# Nanobody replacements against a Pseudomonas LysR family regulator

The nanobody covered a mostly helical surface of a LysR family transcriptional regulator from an unclassified Pseudomonas, where leucines and a proline lay among polar and charged side chains. Structures and effects on binding alike came from computer modelling, not measurement.

Target sequence: MDRLTSMLTFVKTVELESFIAAAAPLGCTPQAVAKLVRELEAHLGNCLLERTTRSQRLTPAGRAFLPHAKSILEQVQLTEALVDKYRQESIGDEISYQCKR

Starting nanobody: QVKLEESGGGLVQAGRSLRLSCAASEHIDFGYKIGWFRQAPGKERESVAVIYTLAGVISYADSVKGRFTISRDNAKKTLYLQMNSLKPEDTAVYYCAAELLGSSGSLSWGQGTQVTVSS

The predicted pose of the binder on its target:
């Protein structure tokens, strides 16, 4: 299971207050969204969302986890932004080392 | 996968302005890295301007900094590129592209729109 995908799924489900709303941008079903969140919870050994048939609520662990998950996702993009500026300067050489070839 | 469609390209005199639009099939504020790229004849495709939506960072190529402005309207699911003080060297096919964080790392591309800057 990709941990970044499961964290993004959890964060967006909380922000959109809906498994259905989070499913569309991820290109999957609401059941797949719920499964990704459940797998994250199983890995952490804690429930992050308390679900009823009509609503979902953050647990205390979910409330504690959420801001840190957001910060991790932001840092991933900041790192990507950092290296993207080298793309034009590495044309035609092996400075990037992403290709061992 | 998000679908992207560019518009607003055309023939324009040097020194003038153009505004490109990119319509997205999904909300572009949902963890996307989204931006504009261009490919001039005989050259490789290059990044022009990119928004990192989770980080809130915008990156511009040095060759367009101060002249081009990327922006978006999340309600309309639309990304824009305002191109001012156009130069003949800005002549290229302009592509809109997007990648959702945690995907395979492959950008989804639009079909491109031609911008031709005449002297």
């Amino acid at each position: 299971m990709d941990r970044l995908t499961s964290m993004l799924t959890f964060v967006k489900t909380v922000e959109l207050e809906s498994f259905i709303a989070a499913a569309a941008p991820l290109g999957c079903t609401p059941q797949a969204v719920a499964k990704l969140v459940r797998e994250l919870e199983a890995h952490l050994g804690n429930c992050l969302l308390e679900r009823t048939t009509r609503s979902q609520r953050l647990t205390p662990a979910g409330r504690a986890f959420l801001p840190h998950a957001k910060s991790i996702l932001e840092q991933v993009q900041l790192t990507e932004a950092l290296v993207d500026k080298y793309r034009q300067e590495s044309i035609g050489d092996e400075i990037s080392y992403q290709c061992k070839r | 996968q998000v679908k992207l469609e560019e518009s607003g390209g055309g023939l324009v005199q040097a020194g003038r302005s153009l505004r490109l639009s990119c319509a997205a099939s999904e909300h572009i504020d949902f963890g996307y890295k989204i931006g504009w790229f261009r490919q001039a004849p005989g050259k490789e495709r290059e990044s022009v301007a990119v928004i990192y939506t989770l980080a809130g960072v915008i990156s511009y190529a040095d060759s367009v900094k101060g002249r081009f402005t990327i922006s978006r309207d999340n309600a309309k699911k639309t990304l824009y590129l305002q191109m001012n003080s156009l130069k003949p060297e800005d002549t290229a096919v302009y592509y809109c592209a997007a990648e959702l964080l945690g995907s395979s790392g492959s950008l989804s591309w639009g079909q491109g729109t031609q911008v031709t800057v005449s002297s």

Numbering is sequential along each chain, not by an antibody scheme. Initially, the binder's CDR1 reached target K12, L16, P25, L26 and Q77, CDR2 lay along the helix around Q77, and CDR3 met T5, L8, L26, L73 and V76. Each variant was made from, and compared with, the best design so far, called the parent.

## L54->S/G56->D

In CDR2, L54 rested against target Q77 and shared a backbone hydrogen bond with it; G56 had no stable contact. The variant underperformed in silico. S54 kept both interactions and D56 added none, so the contacts left the decline unexplained.

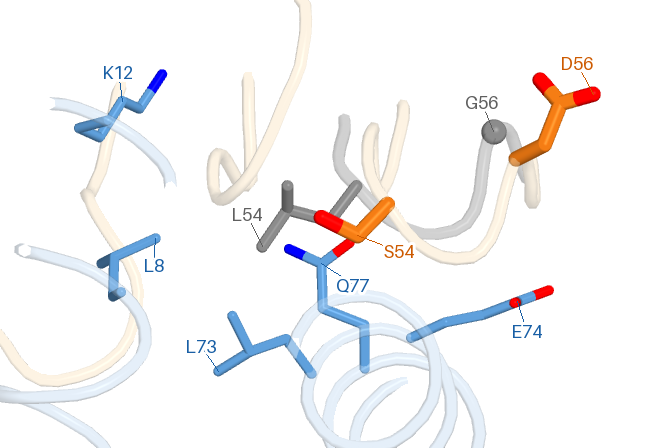
L54->S/G56->D near target L73, E74 and Q77, with old side chains gray, new ones orange and target residues blue. Dashes in these pictures mark polar contacts in a single prediction; a bond that most other predictions lack is treated as absent in the text.

## Y52->Q/L101->T

Y52 in CDR2 lay against target Q77, E80 and A81, and L101 in CDR3 against L73 and V76. This pair underperformed badly in silico. No reliable pose emerged, perhaps because smaller, polar replacements removed packing surface from both loops.

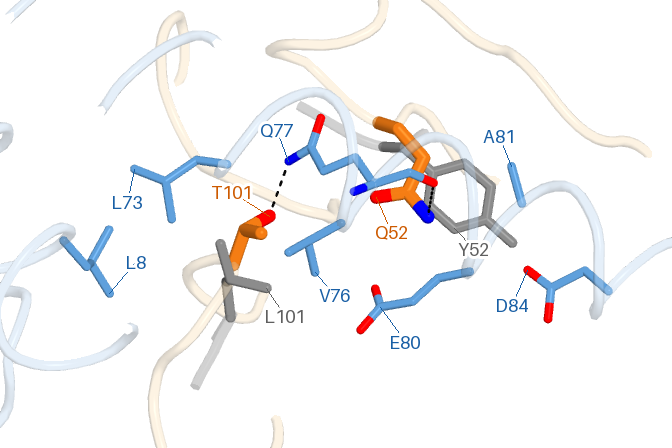
Y52->Q/L101->T with target L73, V76, Q77, E80 and A81.

## E26->W/Y32->Q

Within CDR1, E26 grazed target A24 and P25, while Y32 had a backbone hydrogen bond to Q77. In silico, the variant underperformed. W26 leaned on P25 and Q32 kept the bond, but CDR3 lost its contacts with target V76 and T5. Those losses may have outweighed a new bond from binder D29 to target K12.

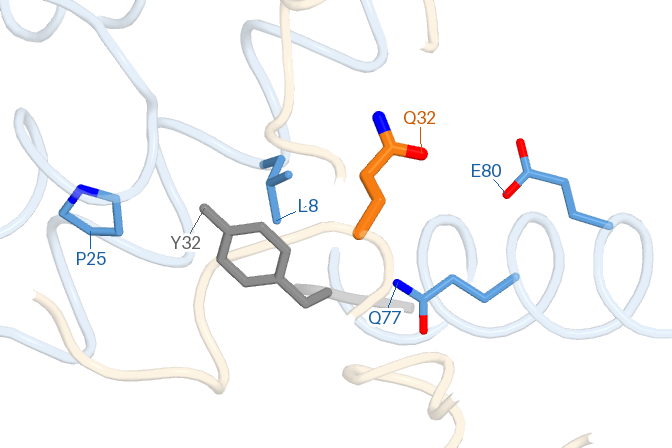
Y32->Q among target L8, P25, Q77 and E80.

## E26->W/L100->F

The same replacement of the peripheral E26 came with one at CDR3's L100, which touched target L8 and L26. The result roughly matched the parent in silico and was not kept. In a shifted pose, both new rings met P25 and F100 retained L26, possibly offsetting lost contacts with V76 and T5.

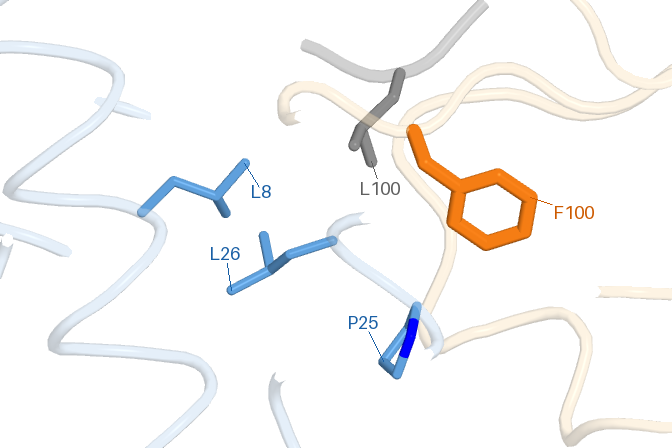
L100->F beside target L8, P25 and L26.

## E26->G/Y32->R

Binder E26, at the edge of target A24 and P25, became glycine, and Y32, backbone-bonded to Q77, became arginine. The variant underperformed by a wide margin in silico and could not be placed with confidence. A more flexible CDR1, or a positive charge in place of the ring, may have been responsible.

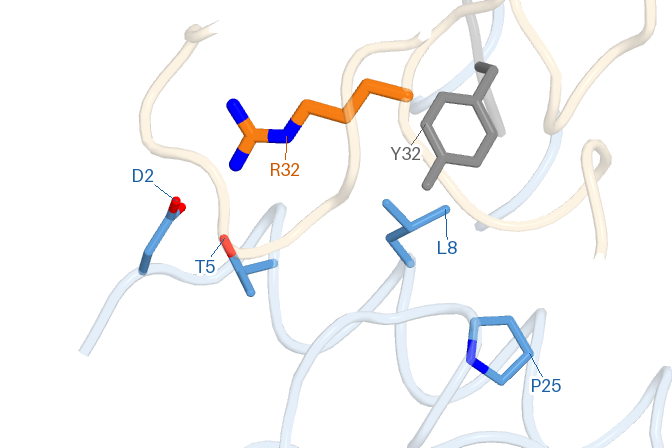
Y32->R with target D2, T5, L8 and P25.

## A55->V/E99->D

A55 in CDR2 touched target Q77 and L78, with a backbone bond to Q77; E99 in CDR3 had no lasting contact. This variant outperformed the parent in silico and took its place. V55 additionally reached E74, and the pose shifted so that binder Y32 packed against L8 and Q77 and hydrogen-bonded to E80, although CDR3 gave up some contacts. Better seating of Y32 plausibly helped, but neither replacement was tested alone.

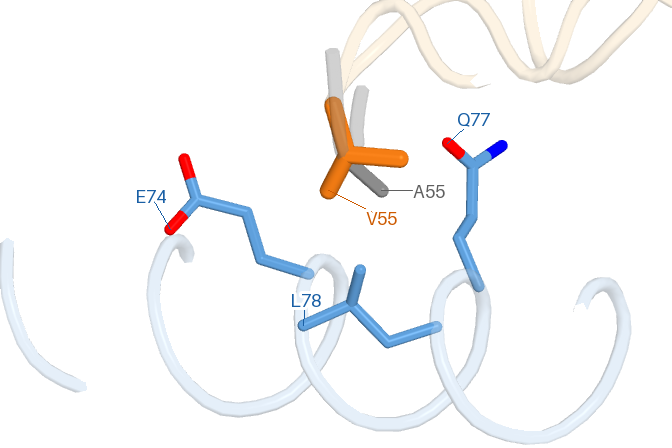
A55->V next to target E74, Q77 and L78.

## F30->H/G105->S

In this parent, CDR1's F30 sat against target L16 and P25, and CDR3's G105 had no steady partner. The pair outperformed in silico and was carried forward. H30 made the same contacts with a more polar ring, S105 made none, and the binder lost contacts elsewhere, so the interface offered no clear explanation.

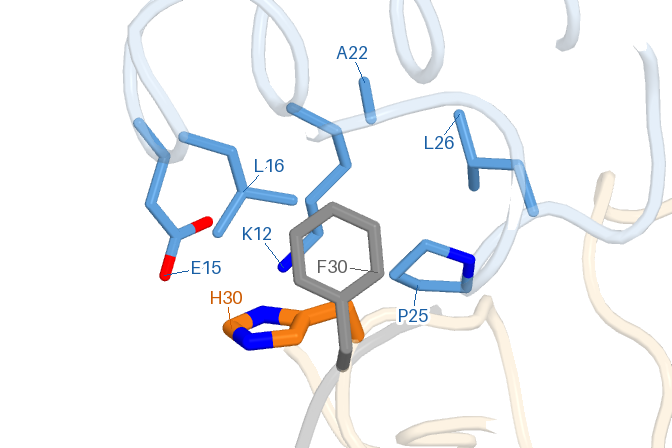
F30->H near target K12, L16, P25 and L26.

## S103->N/S104->G

In CDR3, S103 brushed target T5 and S104 made no consistent contact. Outperforming in silico, the variant became the parent. N103 only skimmed D2 and T5, but binder T53 gained a backbone bond to target Q77, and V57 met A81. Asparagine and glycine both suit tight turns, so the benefit may have come indirectly through loop shape.

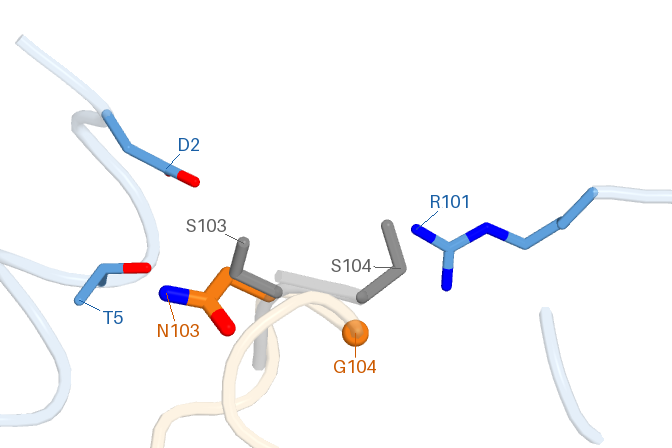
S103->N/S104->G with target D2, T5 and R101.

## E26->R/G104->A

Binder E26 now rested on target A24 and P25, whereas G104 had no regular contact. In silico, these replacements underperformed heavily. R26 merely grazed A24, and binder H30 lost its packing against K12. Arginine may have fitted this edge poorly, or alanine may have strained a turn that glycine allowed.

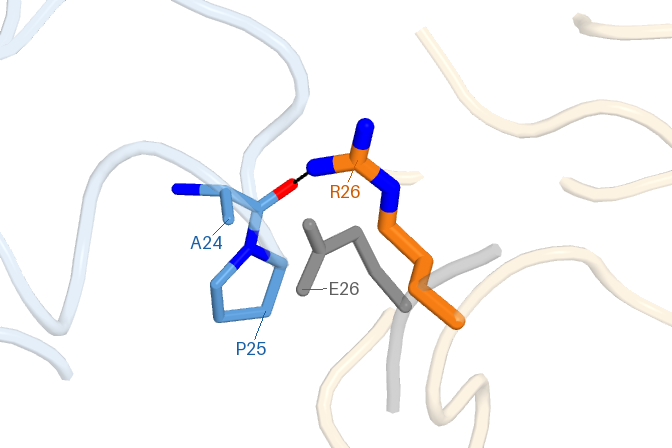
E26->R beside target A24 and P25.

## Y32->F/K33->A

CDR1's Y32 nestled against target L8, Q77 and E80 and hydrogen-bonded to E80, which neighboring K33 scarcely reached. The variant underperformed the parent in silico. F32 preserved the packing and the backbone bond to Q77 and added V76, but lacked the hydroxyl for E80. Losing that bond, or lysine's charge near the acid, probably mattered.

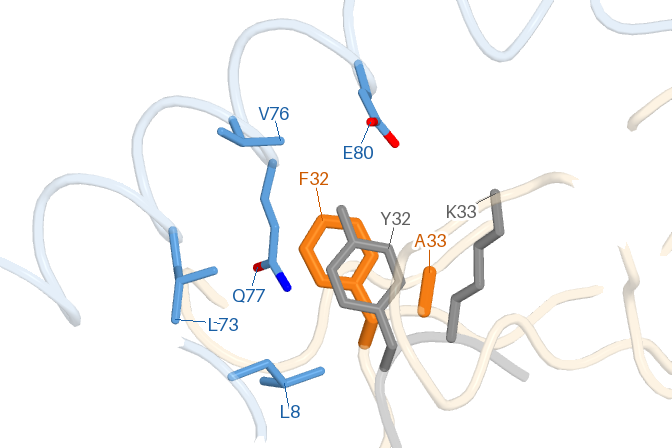
Y32->F/K33->A among target L8, V76, Q77 and E80.

## K33->Y/Y52->T

Binder K33 lightly touched target E80, while Y52 covered Q77, E80 and A81 and by now hydrogen-bonded to D84. Replacing both gave a design that underperformed severely in silico. Its pose was uncertain, suggesting that a tyrosine at position 33 could not stand in for the one at 52.

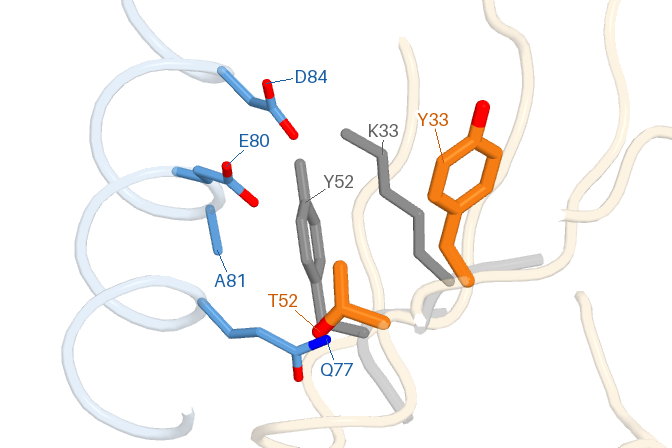
K33->Y/Y52->T laid onto the parent's pose, with target Q77, E80, A81 and D84.

## L101->W/N103->F

In CDR3, L101 contacted target T5 and L26, with a backbone bond to T5, and N103 skimmed D2 and T5. The variant greatly underperformed in silico. W101 extended to G27, C28 and L36, and F103 to L4, L8, L73 and V76. However, the pose moved and CDR1 lost packing against target K12 and L8, so the bulky rings may have displaced more useful contacts.

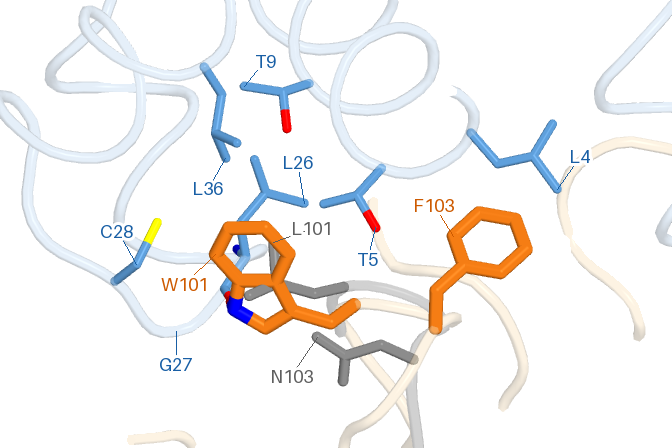
L101->W/N103->F near target L4, T5, L26, C28 and L36.

## H30->F/V55->A

These replacements restored starting residues where H30 touched target K12, L16 and P25, and V55 touched E74, Q77 and L78. Performance in silico was about level, and the parent stayed. F30 added L26, while A55 kept E74, L78 and the backbone bond to Q77. Neither H30 nor V55 therefore seemed essential here, although opposing effects could have cancelled.

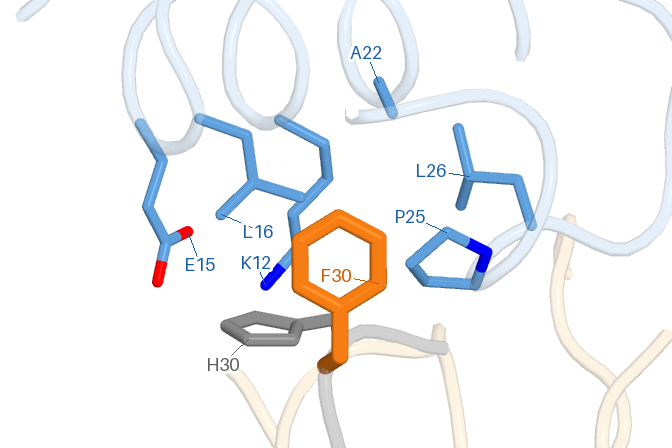
H30->F with target K12, L16, P25 and L26.

## Y52->N/N103->T

Binder Y52 spanned the target helix from Q77 to D84, while N103 hardly met D2 and T5. In silico, the variant underperformed sharply, with no dependable pose. Asparagine was probably too short to cover that stretch, though T103 may have contributed.

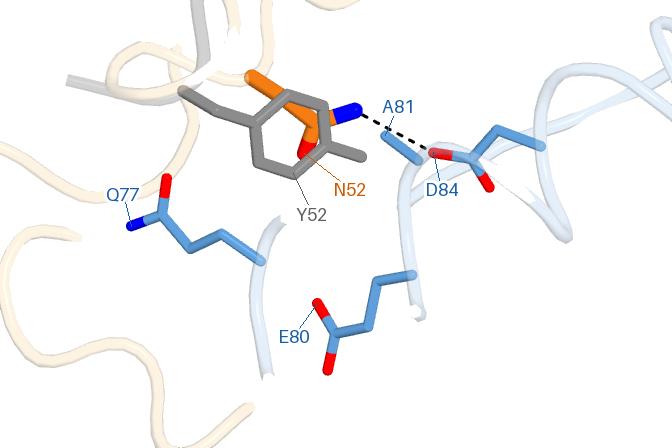
Y52->N beside target Q77, E80, A81 and D84.

## Y52->D/L54->W

Both replacements fell in CDR2, where Y52 met target Q77, E80, A81 and D84, and L54 lay on L73 and Q77. This combination underperformed drastically in silico, and its placement was unresolved. Aspartate may have been repelled by E80 and D84, and tryptophan may have crowded the helix.

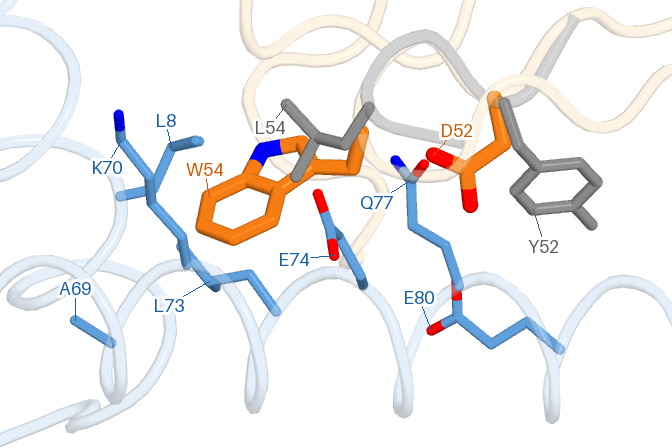
Y52->D/L54->W laid onto the parent's pose, with target L73, E74, Q77 and E80.

## G31->P/L54->I

G31 in CDR1 just reached target L26; L54 touched L73 and Q77. The variant underperformed by a large margin in silico. As the pose shifted, I54 traded L73 for E74, and binder H30 and S59 lost packing against target K12 and D84, respectively. Proline's rigidity or isoleucine's branching near the backbone could have distorted the fit.

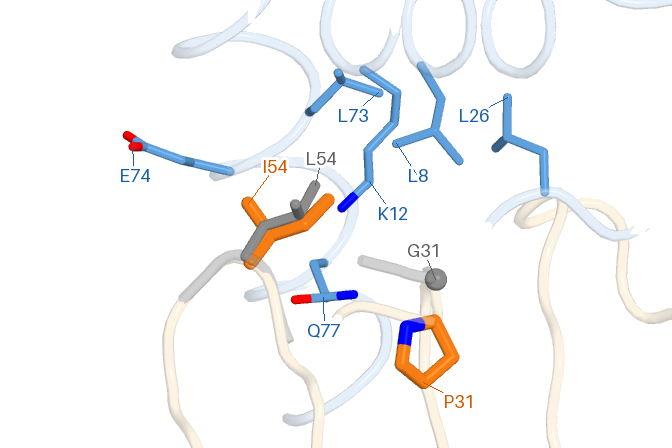
G31->P/L54->I with target K12, L26, L73, E74 and Q77.

## The final design and what the predictions favored

The best design carried F30->H/A55->V/E99->D/S103->N/S104->G/G105->S. It far outperformed the starting nanobody in silico, with a confidently predicted interface.

Final sequence: QVKLEESGGGLVQAGRSLRLSCAASEHIDHGYKIGWFRQAPGKERESVAVIYTLVGVISYADSVKGRFTISRDNAKKTLYLQMNSLKPEDTAVYYCAADLLGNGSSLSWGQGTQVTVSS

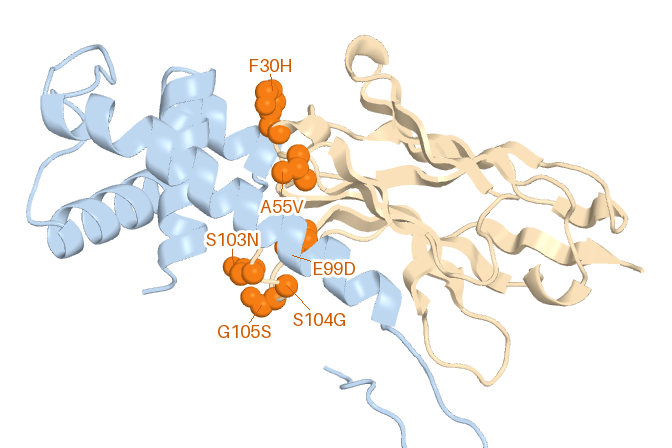
The final complex, with the target pale blue, the binder pale orange and side chains that differ from the start as orange spheres.

The predictions favored tyrosines at binder positions 32 and 52, their rings against the helix and their hydroxyls available to target E80 and D84. Every variant replacing either underperformed, and all lacking Y52 lost a reliable pose, although each carried a second replacement. Binder positions 32 and 53 to 55 held target Q77 through backbone hydrogen bonds, with leucine at 54 and a small nonpolar residue at 55 packing alongside.

Elsewhere, the models favored histidine or phenylalanine at binder position 30 against target K12, L16 and P25, and leucines at 100 and 101 against L26, with phenylalanine apparently tolerated at 100. They argued against paired bulky aromatics at 101 and 103, and against combinations placing proline at 31, or arginine or glycine at 26. Extra contacts did not improve predicted binding when they came at the expense of the CDR1 fit.